The target is DNA primase from Alphaproteobacteria.

Target sequence: MSGLYSGGQPDRLRRVDFAAINRAALRNALGVVRGLLPDGRLEGHEYAFRNPLRPDKRFGSAKVNILNGRWADFATGDGGGDLVSLAAFVSGLPQREAAIRLAQSLGVSPWA

Starting minibinder: NIEKILEKKLKKYQKKAYELYYELYRGPNPDPNDVDTKIKERELQKYRDKIKILRKILKELKQ

In silico complex, binder last:
Amino acid sequence: MSGLYSGGQPDRLRRVDFAAINRAALRNALGVVRGLLPDGRLEGHEYAFRNPLRPDKRFGSAKVNILNGRWADFATGDGGGDLVSLAAFVSGLPQREAAIRLAQSLGVSPWA
Amino acid sequence: NIEKILEKKLKKYQKKAYELYYELYRGPNPDPNDVDTKIKERELQKYRDKIKILRKILKELKQ
């Protein structure tokens, strides 16, 4: 055996292109947010959703702007600046892993 | 009662965060280079952080 298990660059060590993934997600922002949060409602450029970590809370405390990907839950103080961060929040995954999954669902390469 | 006082503060900060978010994002995408936008985004983050802190404190007080 050549001992190359440490010599290659497995996917876990490759750099993720978060900016490219976020740009791709924004090109289909409504589709992304509907996929992540199917029970939400589009209100103009705001997609109102029920925070999945608070299933007994009132609808409408949480919103994502589908033009820029910024999102917030006003009851909890959770929030983020992009759709990758929203995907990570909803899934409970680390941001890197959520980005890779989002890229796969969008049909784009996650790698820099 | 300290718990009630903190709950009032939490509701106040939640309202402030909602108002700032609405001012920032009620319409089309804001101009990211606008100074007033940057100031409001920092202020919104300040209230988000305060909300998180108060929620943690209240959770610990209810144990």

All structures and binding effects described here are computed predictions, not measurements.

## Variant 1: Lys12→Glu, Tyr21→Phe, Arg48→Met

On the binder's first helix, Lys12 makes no lasting contact, while Tyr21 hydrogen-bonds to the target's Glu46 and rests against Lys63, Ala72 and Phe74. On helix 2, Arg48 hydrogen-bonds to the target's Trp71 backbone and lies over Gly77 and Gly79.

The variant is predicted to bind better and becomes the current lead. Phe21 now sits against the target's Arg70, Trp71, Ala72 and Phe74, Met48 covers Ala72, Phe74 and Gly77, and Glu12 stays clear. The binder's Tyr25 gains a hydrogen bond to target Arg70. Nonpolar side chains probably suit this patch, though no single mutation can take the credit.

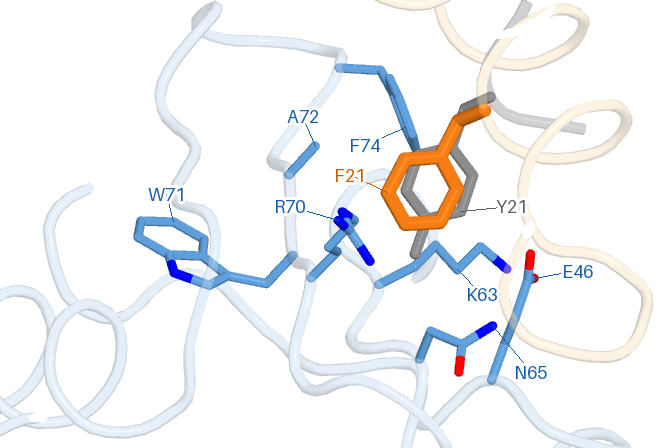
Tyr21→Phe near target Glu46, Arg70, Trp71 and Phe74, with the old side chain gray, the new one orange and target residues blue. The close-ups each come from a single predicted structure, whose polar contacts are dashed; the text goes by what most predictions agree on, which may be fewer bonds.

## Variant 2: Tyr18→Arg

Tyr18, on helix 1, leans on the target's Phe74. With arginine, predicted binding is essentially unchanged, so the lead stays. Arg18 also reaches Phe74, suggesting that its long side chain can stand in for the ring, although Tyr25's hydrogen bond to the target disappears.

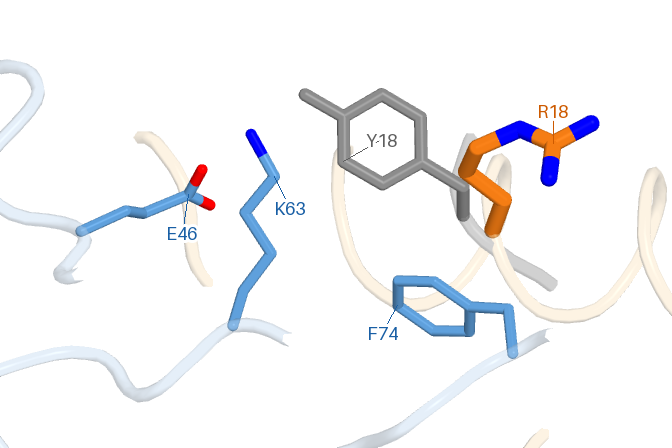
Tyr18→Arg beside target Glu46, Lys63 and Phe74.

## Variant 3: Phe21→Val, Arg55→Gln

Phe21 covers the target's Arg70 through Ala72 plus Phe74, and Arg55, on helix 2, touches target Thr76. The pair scores far below the current lead, with no reliable bound structure. Valine may be too small to replace the ring, but Gln55 could share the blame.

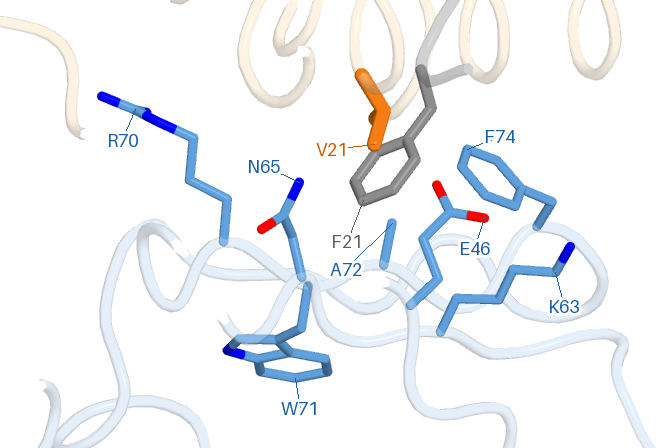
Phe21→Val among target Arg70, Trp71, Ala72 and Phe74.

## Variant 4: Tyr18→Arg, Asn29→Glu

Tyr18 contacts the target's Phe74, and Asn29, in the loop between the binder's helices, hydrogen-bonds to target Asn68. Together these mutations are predicted to strengthen binding, and both carry forward. Arg18 keeps the Phe74 contact, while Glu29 forms a salt bridge with target Arg70. Since Arg18 alone made no difference, the new charge pair is the likelier cause.

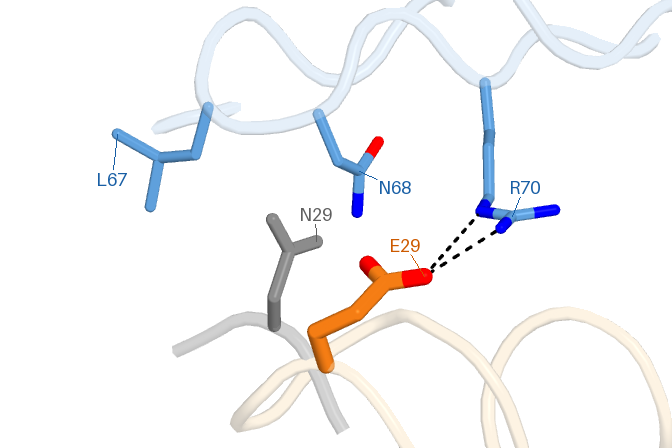
Asn29→Glu near target Leu67, Asn68 and Arg70.

## Variant 5: Tyr22→Val

Tyr22, on helix 1, rests against the target's Glu46. Valine is predicted to diminish binding. It touches target Lys63 instead, the binder's Arg18 ends up near that same positive charge, and Tyr25 loses its hydrogen bond to target Arg70. The larger ring may help seat the helix.

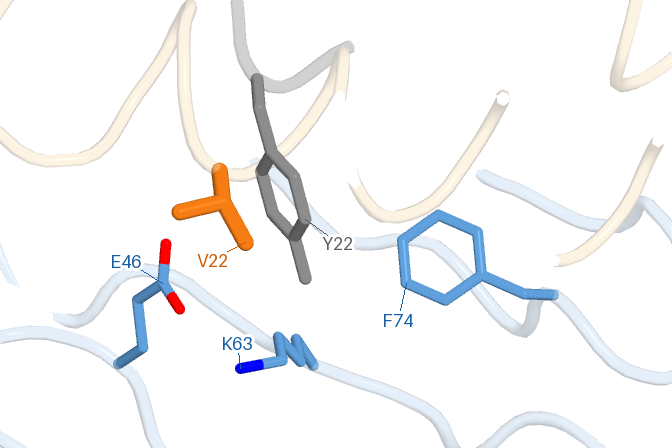
Tyr22→Val beside target Glu46 and Lys63.

## Variant 6: Arg55→Lys

Arg55 lies against Thr76 in a target loop. The lysine variant scores below the current lead, and its contact moves to target Ala75. The charge is the same, so arginine's reach or flat guanidinium group may be what matters.

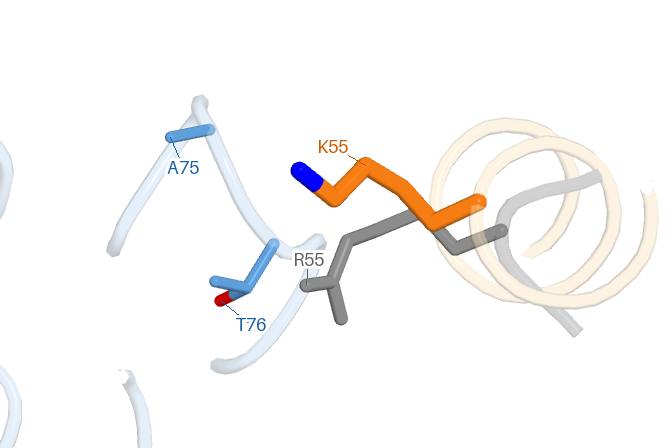
Arg55→Lys next to target Ala75 and Thr76.

## Variant 7: Tyr22→Leu

Here leucine replaces the tyrosine that contacts the target's Glu46. This variant is predicted to bind worse. Leu22 still touches Glu46, yet Tyr25's hydrogen bond to target Arg70 goes again. Nonpolar bulk alone does not seem to substitute for tyrosine.

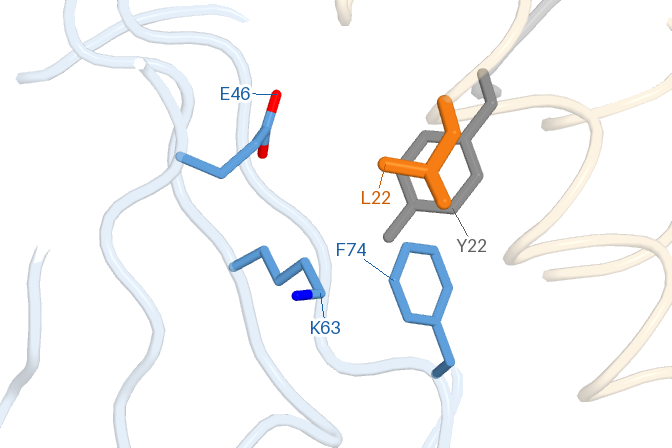
Tyr22→Leu near target Glu46 and Lys63.

## Variant 8: Glu29→Phe

The binder's Glu29 pairs with the target's Arg70. Phenylalanine is predicted to weaken binding. The ring only grazes target Leu67, and the binder's Ala17 loses contact with target Phe74. Such a slight nonpolar contact probably cannot repay the lost salt bridge.

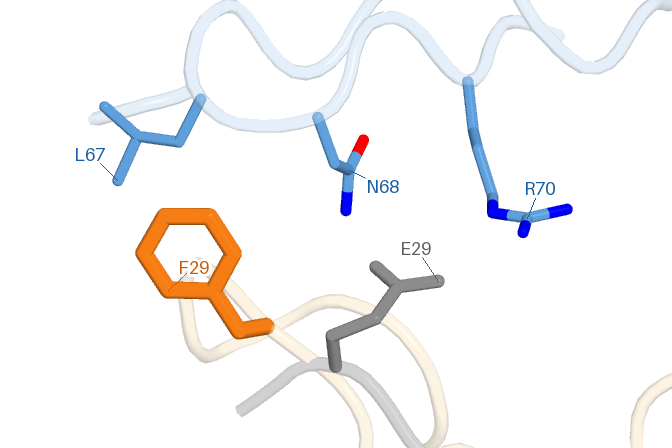
Glu29→Phe with target Leu67, Asn68 and Arg70.

## Variant 9: Pro28→Gly

Pro28 sits in the binder's loop without any persistent target contact. Glycine is predicted to boost binding substantially, making this the current lead. Gly28 itself just brushes the target's Leu67 and Asn68, but Gln14 gains a hydrogen bond to the target's Phe74 backbone, and Phe21 reaches target Asn65. Replacing rigid proline plausibly frees the loop and lets helix 1 settle.

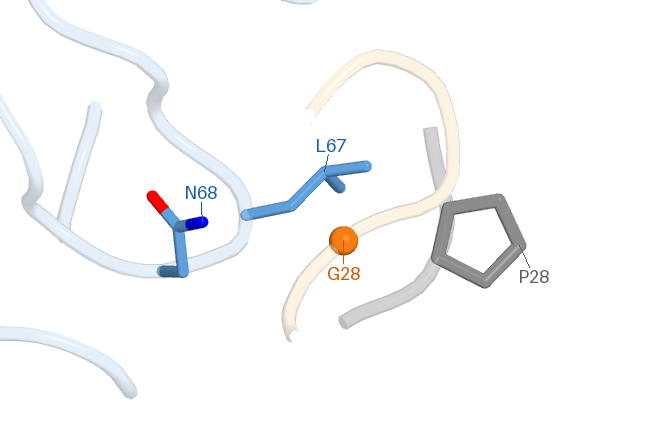
Pro28→Gly near target Leu67 and Asn68, with the old binder overlaid on the new pose.

## Variant 10: Tyr25→Phe, Glu29→Ser

Tyr25, on helix 1, lies against the target's Arg70 and hydrogen-bonds to it, with a backbone hydrogen bond to target Asn65 as well. Glu29 engages target Asn68 and Arg70.

The variant is predicted to bind much worse. Phe25 merely touches Asn65, and Ser29 makes no stable contact. Removing both the hydroxyl and the carboxylate strips polar partners from Arg70, a likely cause, though their shares cannot be separated.

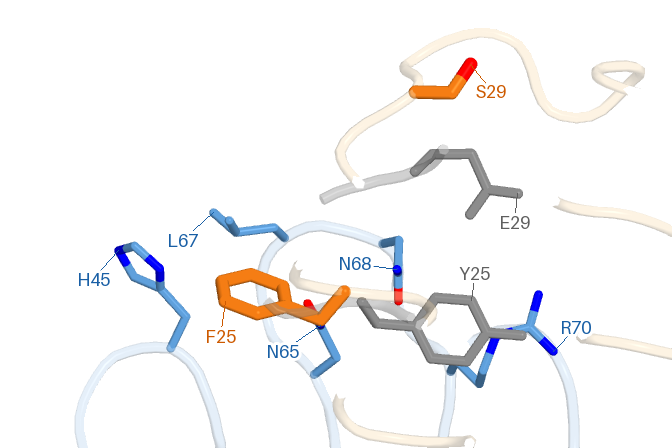
Tyr25→Phe and Glu29→Ser around target Asn65, Asn68 and Arg70.

## Variant 11: Arg18→Gln, Phe21→Tyr, Tyr22→Arg

Arg18 touches the target's Phe74, Phe21 spans the surface from Asn65 to Phe74, and Tyr22 now only skims Glu46. The combination scores far below the current lead.

Gln18 keeps its contact, and Tyr21 hydrogen-bonds to the target's Glu46 and to the backbone of Asn65 and Arg70. However, Arg22 sits near the positive target Lys63, and the binder's Gln14 lets go of Phe74. Repulsion may contribute, and the new hydrogen bonds do not rescue the combination.

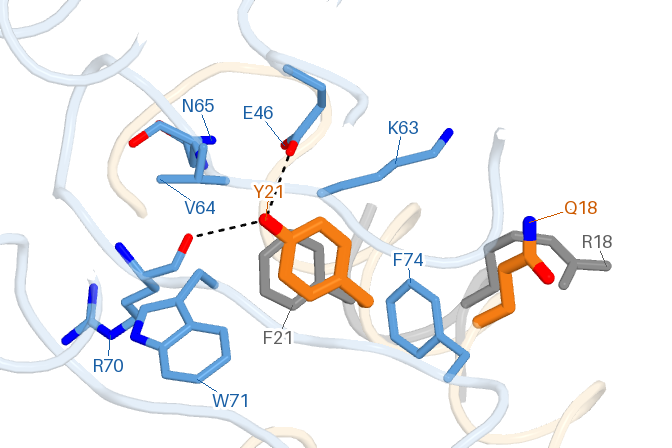
Phe21→Tyr and Arg18→Gln near target Glu46, Asn65, Arg70 and Phe74.

## Variant 12: Tyr22→Asp

Tyr22 makes only glancing contact with the target's Glu46. Aspartate here is predicted to weaken binding. It forms a salt bridge with target Lys63 but sits near the negative Glu46, while Tyr25's hydrogen bond and Glu29's salt bridge to target Arg70 both break. With opposite charges side by side on the target, either charge at position 22 probably meets some repulsion.

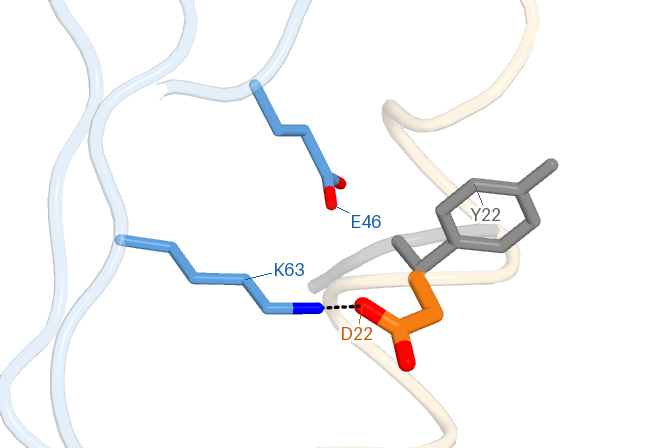
Tyr22→Asp beside target Glu46 and Lys63.

## Variant 13: Gly28→Gln

Gly28 lightly touches the target's Leu67 and Asn68. Glutamine is predicted to diminish binding sharply. It finds no lasting partner, and the contacts that Gln14 and Phe21 gained with glycine vanish. This suggests that the loop needs glycine's small size or backbone freedom, beyond simply losing proline.

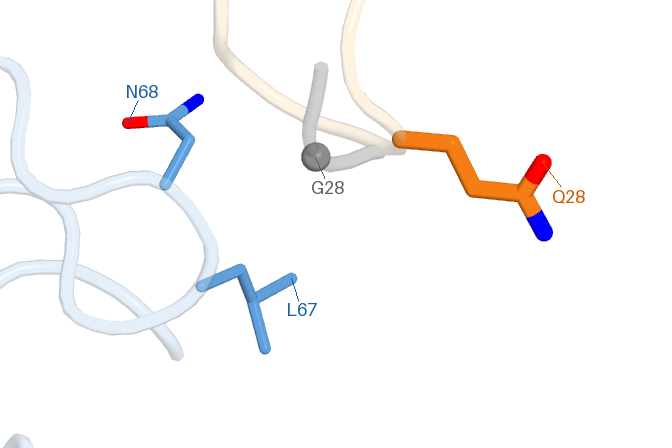
Gly28→Gln near target Leu67 and Asn68.

## Variant 14: Met48→Ile

Met48 covers the target's Ala72, Phe74 and Gly77. The isoleucine variant scores about level with the current lead, which is retained. Ile48 touches only Gly77, and the binder's Ile51 and Lys52 also lose some contact. The contacts do not explain why this costs so little.

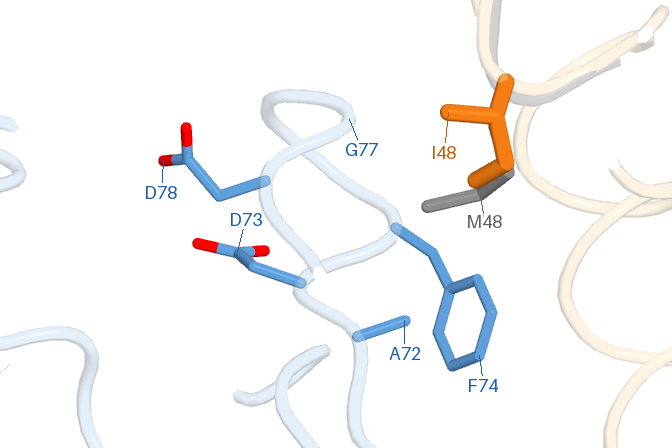
Met48→Ile by target Ala72, Phe74 and Gly77.

## Variant 15: Phe21→Leu, Met48→Ser, Ile51→Val

Phe21 and Met48 both contact the target's Ala72 and Phe74, while Ile51, on helix 2, rests on target Thr76 and Gly77. This variant is predicted to bind far worse, and no trustworthy pose emerges. Shrinking all three side chains probably removes too much nonpolar surface, though none can be singled out.

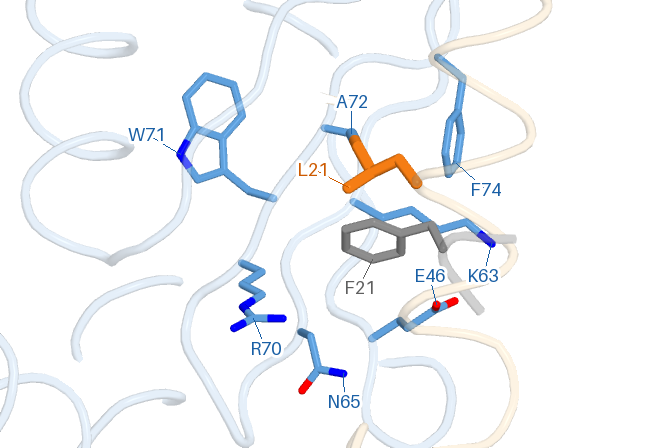
Phe21→Leu among target Asn65, Arg70, Trp71, Ala72 and Phe74.

## Variant 16: Ile51→Lys

Ile51 lies against the target's Thr76 and Gly77. With lysine, the design scores far below the current lead. Lys51 contacts target Phe74 instead, and Gln14 loses its hydrogen bond to that residue's backbone. A long, charged side chain seems a poor match for this uncharged stretch of loop.

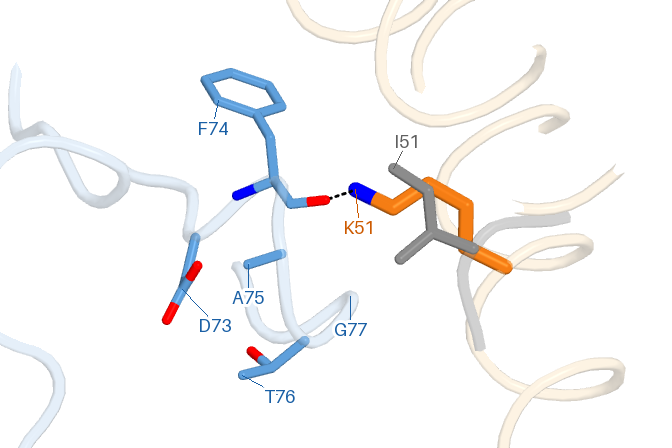
Ile51→Lys near target Phe74, Thr76 and Gly77.

## What the predictions favor

The best design is variant 9, predicted to bind far better than the start. It carries Lys12→Glu, Tyr18→Arg, Tyr21→Phe, Pro28→Gly, Asn29→Glu and Arg48→Met.

Final sequence: NIEKILEKKLKEYQKKARELFYELYRGGEPDPNDVDTKIKERELQKYMDKIKILRKILKELKQ

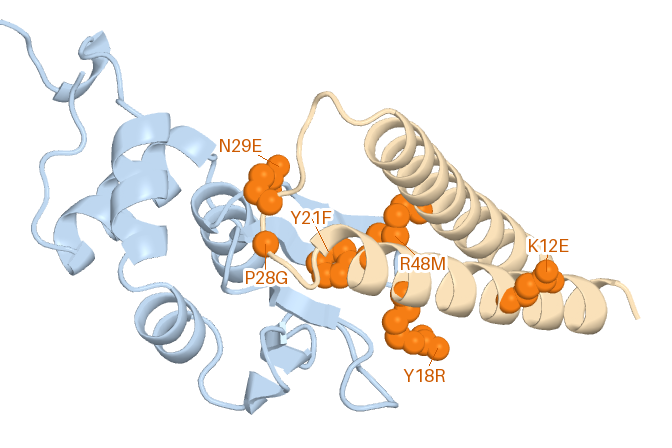
The final complex, with the target pale blue, the binder pale orange and side chains that differ from the start as orange spheres.

Around the target's Ala72, Phe74 and Gly77, the predictions favor nonpolar binder residues: phenylalanine at 21, methionine or isoleucine at 48, and isoleucine at 51. Ala17 and Arg18 also cover target Phe74, with tyrosine comparable at 18, while Gln14 hydrogen-bonds to the backbone there.

The target's Arg70 is best served by polar and acidic partners, namely the binder's Tyr25, Glu29 and Glu41. Along helix 2, Lys52 pairs with target Asp78, and arginine is preferred to lysine at 55 despite the nearby target Arg54. Glycine at 28 and tyrosine at 22 are favored even though both hardly touch the target.

The predictions argue against shrinking the nonpolar cluster, putting lysine at 51, placing a charge at 22, stripping Arg70 of its partners, or giving up the loop glycine.